A histidine, lying among strands that also carried exposed aspartates, marked the binding site on the target, an acetyltransferase from Pseudomonadota. The site also took in a partly hydrophobic helical stretch and a polar loop.

Target sequence: MIHIRKSSKADTPALVEIWRASVLATHDFLSGDDFLEIEKLVAEQYLPNVEVWLIEDTGKPVGFMGMSAHHIDSLFIAPDQRGKGIGKQMITHAKTLGSPLTVDVNEQNLQGVGFYRHMGFVETGRSETDDQGRPYPLLHLRLTTDN

Starting minibinder, 80 residues: MSEEVRRLLREARRLERLFRRNKPRMLRWIRRRKREYRRRGGRDYPTFDFLESQLSFFLIMLRRFIRILEAEAARERRRE

A model of the two together, with the target as the first chain:
């Protein structure tokens, strides 16, 4: 039974594991040092202090999505849950919260780029670095409401 | 009110660019000082551990604020 709810601090350990597994599966371009730095930030600061949308299957967290207004800050699905439409369900949920939706995705994360394109997002721009200034380019994507 | 949101957005974007571009330099200096401290037998330099952690999180929160201001500006344009 699929259920979407807001996270609380108690969810942090489960969400960190989803983040870790997902990133290891899709972000092999990250240096080991950068992975550890991002993991520390996510586990110690972001997930404990930022409320995210959490999707559960029969009470078990299987993915999460962070949003700032209509911008998707983060979307991570446990890799063993891929191909079950969970990502699409989260985008459908995001659409109920407002439009237009935007997201930034690592250009080198081909799986993520493909996912957002499949959902109807189109490229609107590109940055040479990620949001923290690391040399991992970002594609800026937007969901067109009338597609 | 709409001039206030536009002004805040311009200033927040300026701050984000400045901080993002300079954060790597700040981190390199902090990390070097932490290594020097460890060589002298110290465990950590507590203030620098905290700063290293908080600089990246500050950027996250600043960018979230920018996204909120962008949505507000869009709503104000639609009402005009």
């Amino acid at each position: 039974m699929i259920h979407i709810r807001k996270s609380s601090k108690a969810d942090t350990p489960a969400l960190v594991e989803i983040w870790r597994a997902s990133v290891l599966a899709t972000h092999d371009f990250l240096s080991g040092d950068d992975f550890l730095e991002i993991e520390k930030l996510v586990a110690e600061q972001y997930l404990p202090n930022v409320e995210v949308w959490l999707i559960e299957d029969t009470g078990k967290p299987v993915g999460f999505m962070g949003m700032s207004a209509h911008h998707i800050d983060s979307l991570f699905i446990a890799p063993d849950q891929r191909g079950k439409g969970i990502g699409k369900q989260m985008i459908t949920h995001a659409k109920t919260l407002g439009s237009p939706l935007t997201v930034d995705v690592n250009e080198q994360n081909l799986q993520g780029v493909g996912f957002y394109r499949h959902m109807g997002f189109v490229e609107t721009g590109r940055s040479e670095t990620d949001d923290q200034g690391r040399p991992y380019p970002l594609l800026h994507l937007r969901l067109t409401t009338d597609n | 009110m709409s001039e206030e949101v536009r002004r805040l957005l311009r200033e927040a974007r300026r701050l984000e660019r400045l901080f993002r571009r300079n954060k790597p330099r700040m981190l390199r200096w902090i990390r070097r000082r932490k290594r020097e401290y460890r060589r002298r037998g110290g465990r950590d330099y507590p203030t620098f551990d905290f700063l290293e952690s908080q600089l990246s999180f500050f950027l996250i929160m600043l960018r979230r604020f920018i996204r909120i201001l962008e949505a507000e500006a869009a709503r104000e344009r639609r009402r005009e």

All structures and binding outcomes described here came from a structure prediction model, and none was measured.

At the start, the binder's second helix ran from target L41 and Q45 to the histidine, H71, while its first helix reached target E37 and the loop residues D131 and Q132. Each mutant was made from, and compared with, the best design so far, called the template. Edits always refer to binder residues.

F57->I was expected to lower affinity for the target sharply. On the second helix, F57 had packed against target L41, Q45 and V50, and with isoleucine the binder could not be placed reliably. Both side chains are hydrophobic, so the ring's reach and shape probably mattered.

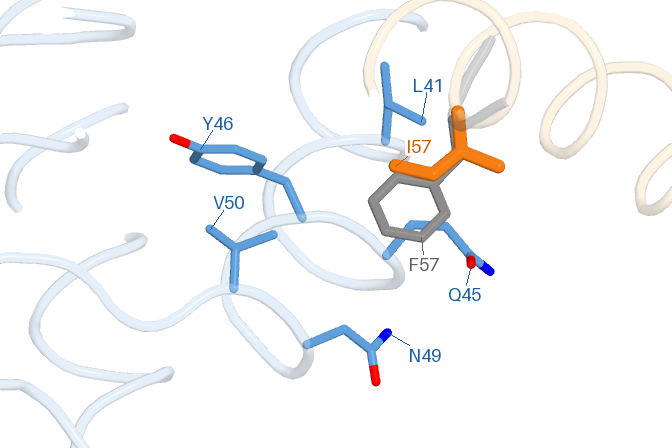
F57->I beside target L41, Q45, Y46 and V50, with the old side chain gray, the new one orange and target residues blue. Here and below, any dashes link polar atoms that lie close in one sampled model; only those that persist from model to model count as bonds in the text.

After R67->Q, the predicted affinity was much lower. This second-helix arginine had rested on target S68 and H71, hydrogen-bonded to H71 and formed a salt bridge with D104. The mutant had no dependable pose, perhaps because glutamine was too small to cover this stretch of strand.

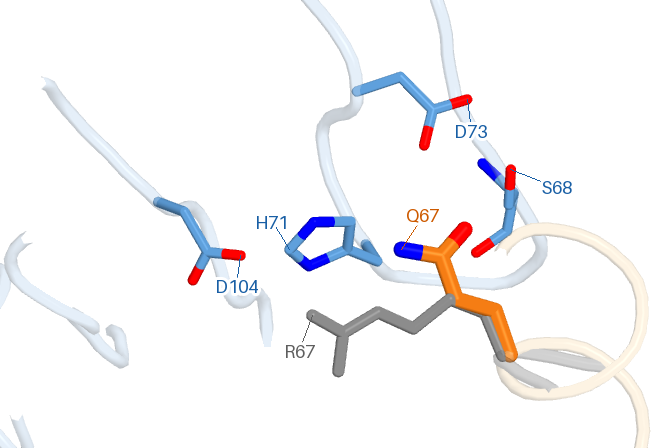
R67->Q, laid onto the template's pose, near target S68, H71, D73 and D104.

Given K23->Q/E52->I/A74->E, the model expected improved binding. Binder E52 had sat close to the like-charged target E37, whereas isoleucine packed against it. Binder Q23 gave up the lysine's hydrogen bonds to target Q132, and position 74 stayed off the interface. Relief of charge repulsion was a plausible cause, although no edit was tested alone. This mutant became the template.

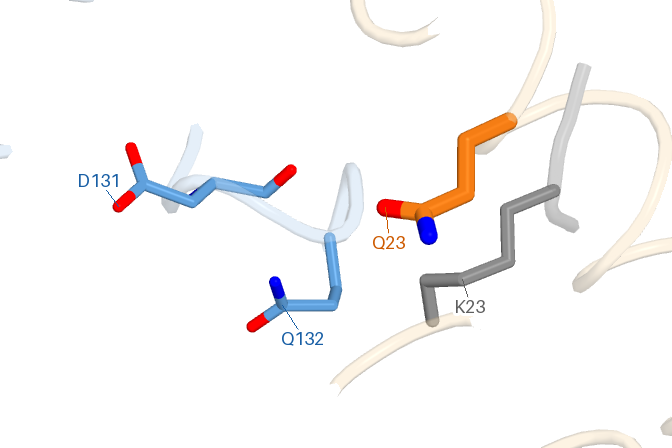
K23->Q beside target D131 and Q132.

The model's read on Q23->R/D49->E/I52->K/S56->N was a probable large loss in affinity. In the template, D49 had leaned on target K40, I52 on target E37, and S56 on target L41 and Q132. No reliable complex emerged. Asparagine may have crowded the serine's space, but the other edits could equally have been responsible.

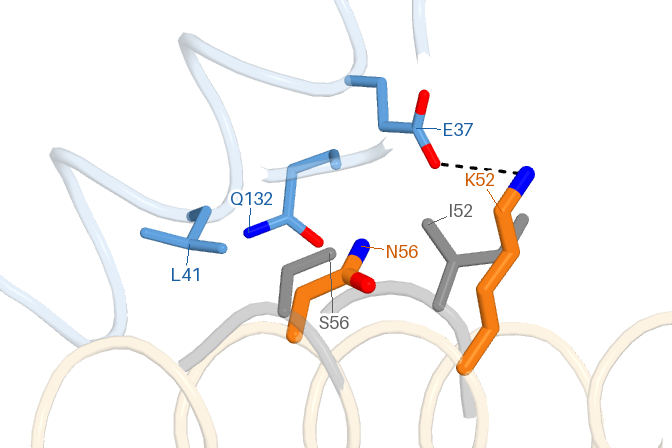
S56->N and I52->K among target E37, L41 and Q132.

Relative to the template, E76->L was predicted to bind about the same. Neither side chain, near the end of the second helix, kept contact with the target. A salt bridge appeared between binder R38 and target D33 without evident benefit, and the edit was not kept.

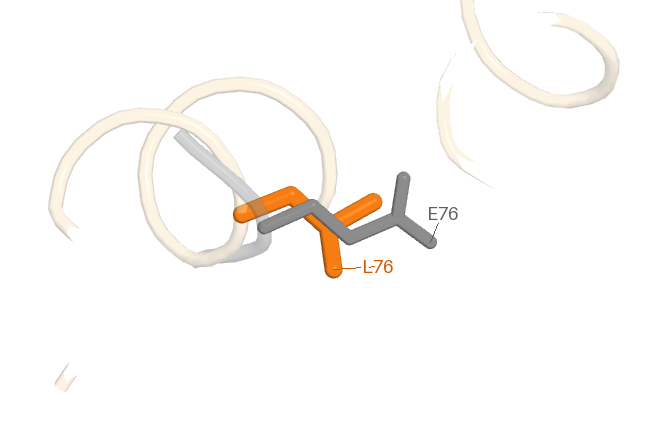
E76->L, with no target residue close enough to draw.

S53->R was expected to lower affinity. The serine had only brushed target L41 and Q45. Arginine reached a salt bridge with target E44 but also pressed its positive charge against target K40, which lost its contact with binder D49. Those costs seemed to outweigh the new ion pair.

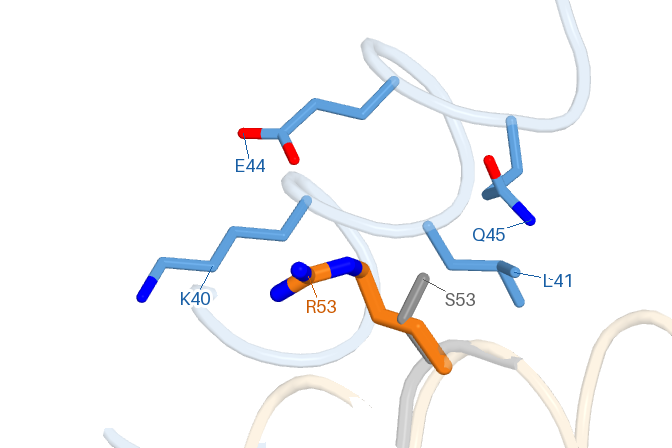
S53->R beside target K40, L41, E44 and Q45.

After P24->L/R31->Q/I52->H/F57->Y, the computed affinity was lower. Binder Q31 lacked the arginine's salt bridge to target E37, and H52 no longer packed on that glutamate. Y57 held on to target L41 and Q45 but lost Y46 and V50, while binder L24 touched target G133 as the proline had. The damage could have come from the weaker hold on target E37, the more polar ring, or both.

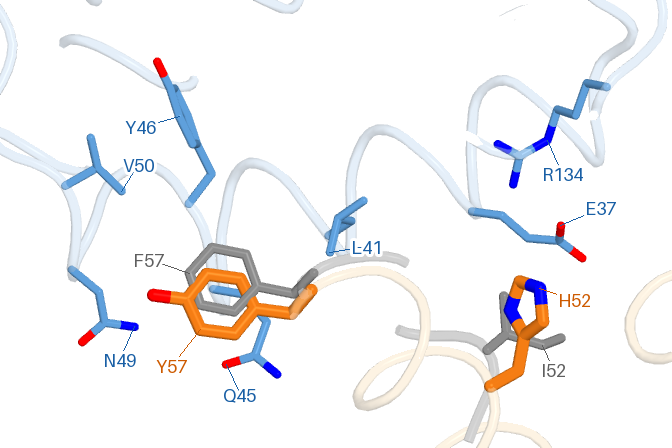
F57->Y and I52->H with target E37, L41, Q45, Y46, V50 and R134.

Given R31->E/L59->Q/R64->E, the model expected greatly diminished binding. Binder R31 and R64 had formed salt bridges with target E37 and D73, and R64 had also hydrogen-bonded to target S68 and the M67 backbone. L59 had lain against target D131. The mutant could not be positioned with confidence, plausibly because both charge reversals set acid against acid.

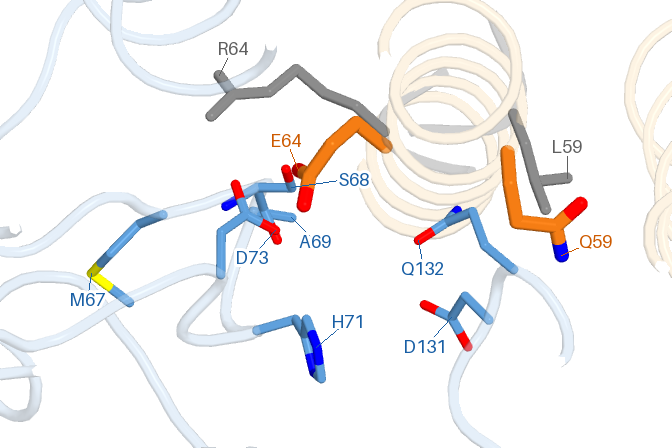
R64->E and L59->Q, laid onto the template's pose, near target M67, S68, D73 and D131.

The prediction for W29->Y/F57->E/I60->M was a probable steep loss in affinity. Binder W29 had made no lasting contact and I60 had only grazed target L41, but F57 had nestled among target L41, Q45, Y46 and V50. Burying a carboxylate there would be costly, making glutamate the likeliest culprit, though there was no trustworthy pose to confirm it.

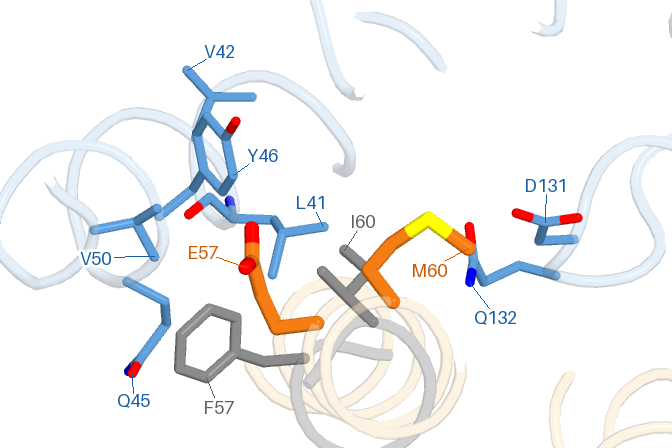
F57->E and I60->M, laid onto the template's pose, near target L41, Q45, Y46 and V50.

Relative to the template, L27->Q/R38->H/R64->L/R67->T was predicted to bind far worse. Binder L27 had packed against target Q132, and R38 had skimmed target D33. Leucine could not reproduce the polar bonds of R64 to the target's strands, and threonine was probably too short to cover target S68 and H71 as R67 had. The binder's placement became uncertain.

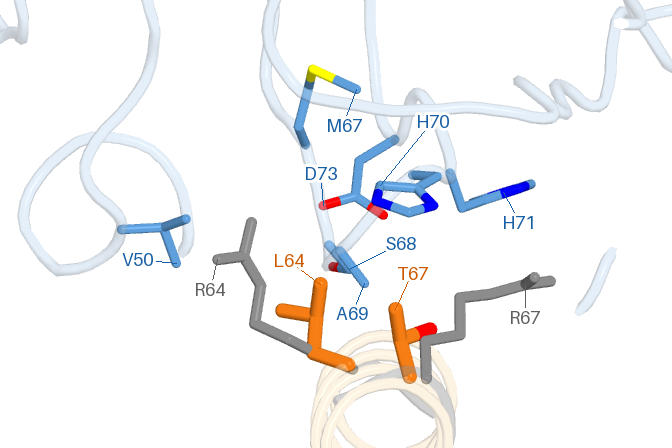
R64->L and R67->T, laid onto the template's pose, near target M67, S68, H71 and D73.

R78->K was expected to leave affinity essentially intact. The swap preserved a positive charge near the binder's C-terminus, where neither residue steadily engaged the target. New contacts from binder R31 to the target Q132 backbone and from binder R38 to target D33 made no evident difference, and the template stayed.

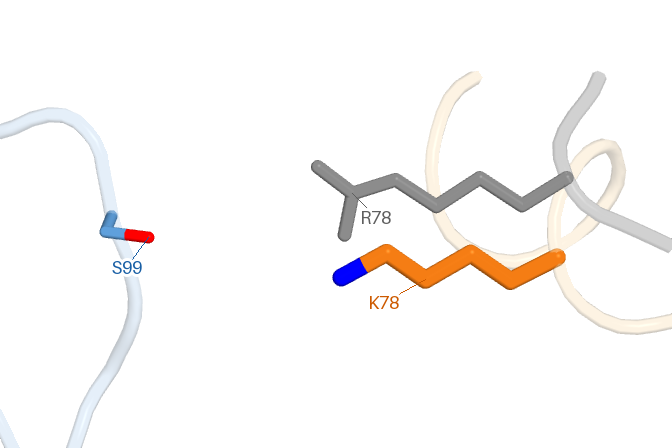
R78->K with target S99.

After L27->Y/F57->I/I60->V/R78->K, the modelled affinity was much lower. The edits enlarged the side chain facing target Q132 and shrank those facing target L41, leaving no convincing complex. F57->I alone had already been very damaging and R78->K alone neutral, so losing the ring may have been enough.

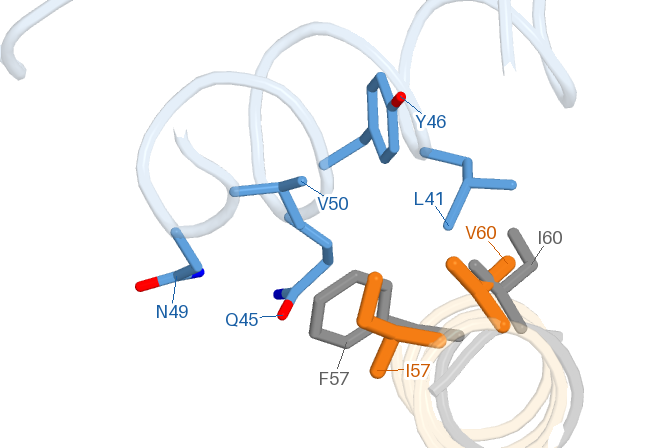
F57->I and I60->V beside target L41, Q45, Y46 and V50.

Given F50->Q, the model expected improved binding. Neither phenylalanine nor glutamine, early in the second helix, held a steady contact with the target, so the contacts did not explain the gain. The edit was carried forward into the template.

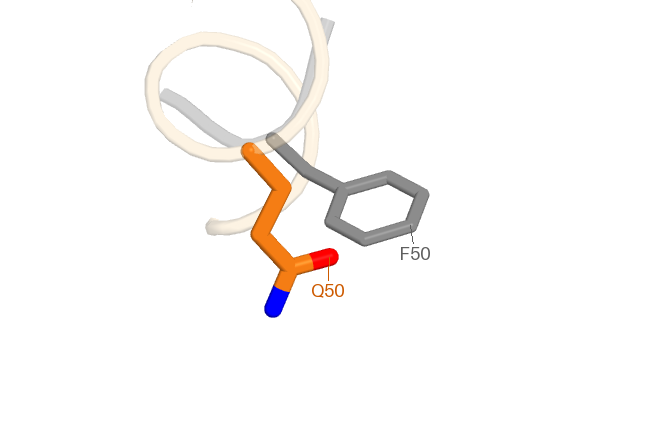
F50->Q, with no target residue near enough to show.

The model's read on N22->H/F48->Y/R63->K was a probable gain in affinity. Binder K63 kept the salt bridge to target D131 without the arginine's packing, and positions 22 and 48 remained out of steady contact. Elsewhere, binder D49 gained a salt bridge to target K40. That may have helped, but no single edit could be credited. All three entered the template.

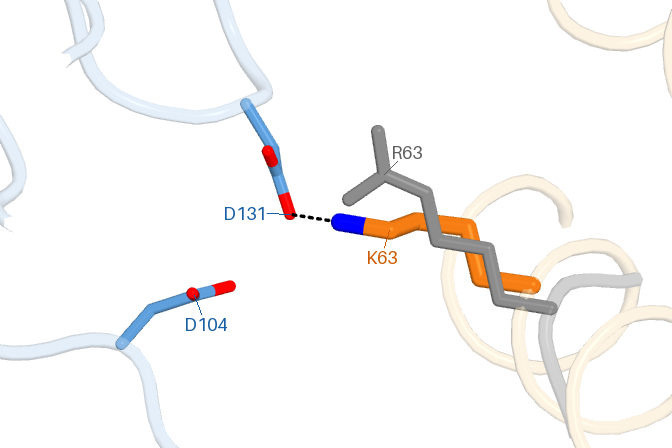
R63->K beside target D104 and D131.

Relative to this template, Q23->Y/F57->Q/I68->E was predicted to bind far worse. Binder Q23 and I68 had made only glancing contacts, whereas F57 had packed against target L41, Q45, Y46, N49 and V50. The model settled on no clear arrangement. A flexible amide was probably a poor substitute for the ring, though the other edits may have contributed.

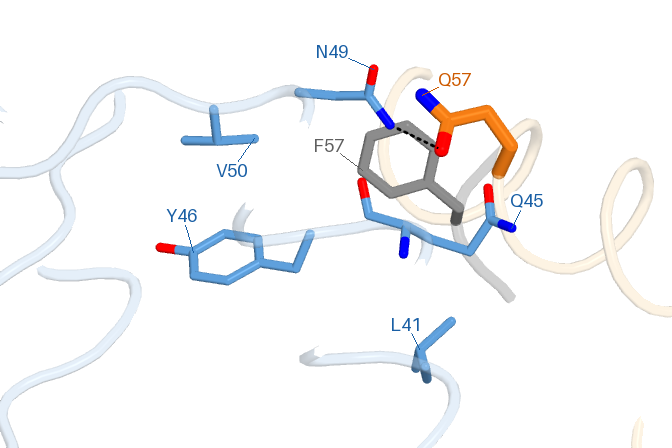
F57->Q among target L41, Q45, Y46, N49 and V50.

R31->E/F57->N/I60->M/K63->R was expected to lower affinity severely. The edits reversed the charge paired with target E37, replaced the ring with a small amide, altered the side chain on target L41 and restored arginine opposite target D131. The first two seemed the likeliest causes, but the pose was too uncertain to inspect.

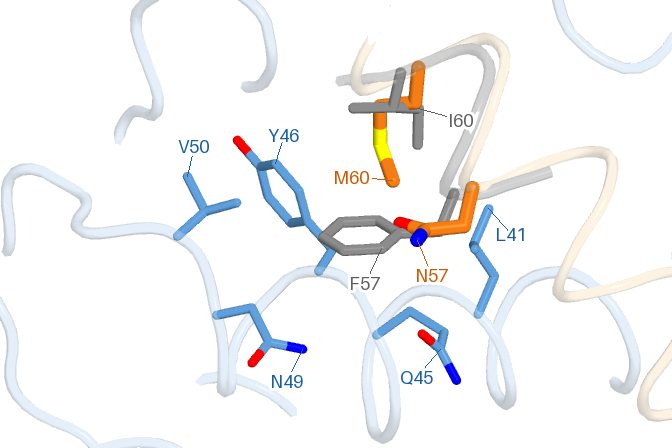
F57->N and I60->M beside target L41, Q45, Y46 and V50.

After I68->R, the predicted affinity was about the same. Both side chains merely grazed target A69, suggesting a tolerant position at the rim. The hydrogen bond to target S68 passed from binder R64 to binder R67, which also paired with target D73. The edit was not adopted.

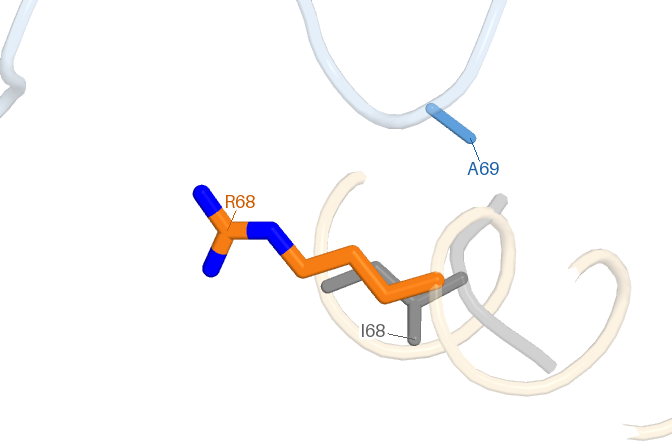
I68->R beside target A69.

Given R31->I/R67->E/I68->F, the model expected greatly diminished binding. Isoleucine could not maintain the salt bridge to target E37, and glutamate replaced the arginine on target S68 and H71, bringing negative charge toward target D104. Either change, or the bulkier ring near target A69, might have accounted for the absence of a reliable pose.

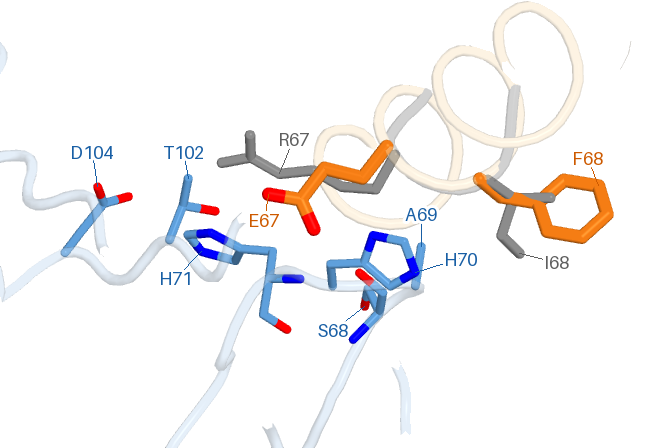
R67->E and I68->F, laid onto the template's pose, near target S68, A69, H71 and D104.

The prediction for Y37->E/P46->K/D49->A/R67->Y was a probable gain in affinity. Binder Y67 packed against target S68 and H71 without the arginine's hydrogen bond, and A49 still touched target K40 without the salt bridge. Binder positions 37 and 46 had no steady target contact, and R64 lost its hydrogen bond to target S68. These losses did not explain the gain, but the result suggested that a large, flat group could serve at position 67 without a charge. All four edits were kept.

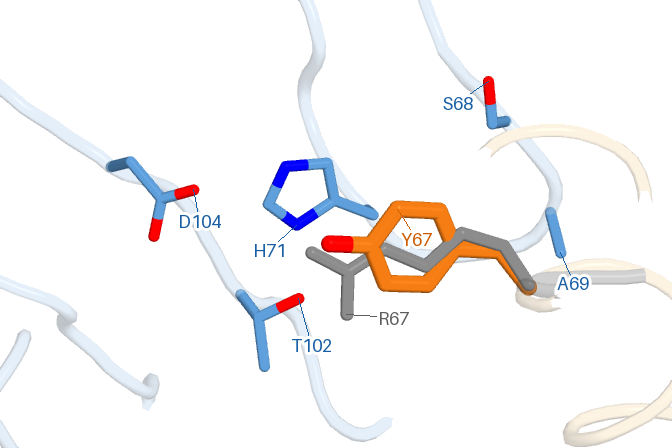
R67->Y beside target S68, A69, H71 and D104.

That mutant was the best design overall, with a confidently modelled interface and far better predicted binding than the start. It carried N22->H/K23->Q/Y37->E/P46->K/F48->Y/D49->A/F50->Q/E52->I/R63->K/R67->Y/A74->E.

Final sequence: MSEEVRRLLREARRLERLFRRHQPRMLRWIRRRKREERRRGGRDYKTYAQLISQLSFFLIMLKRFIYILEAEAERERRRE

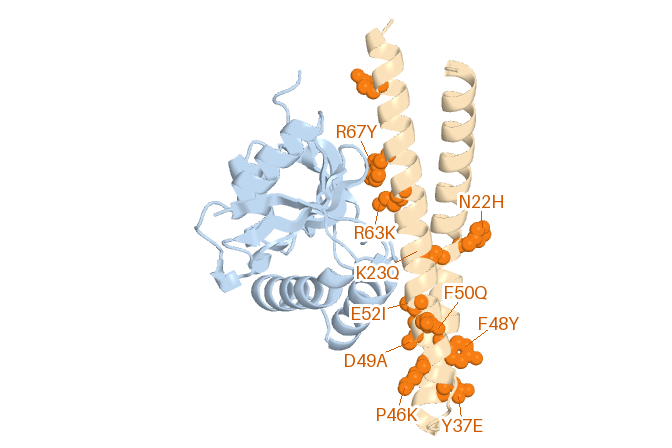
The final complex, with the target pale blue, the binder pale orange and side chains that differ from the start as orange spheres.

The predictions favored, above all, phenylalanine at binder position 57 against target L41, Q45, Y46 and V50, with binder S56, I60 and M61 packing nearby. At the target's strands, they favored binder R64 bonded to the M67 backbone, and arginine or tyrosine at position 67 over target S68 and H71. The best design met the target's acids with positive binder residues, R31 for E37 and R20 and K63 for D131, and placed an uncharged isoleucine at 52, although none of these was tested alone. The predictions argued against replacing F57, putting glutamine at 67 or placing arginine at 53 beside target K40. On the evidence of combined edits, they also disfavored acidic side chains at binder positions 31, 64 and 67.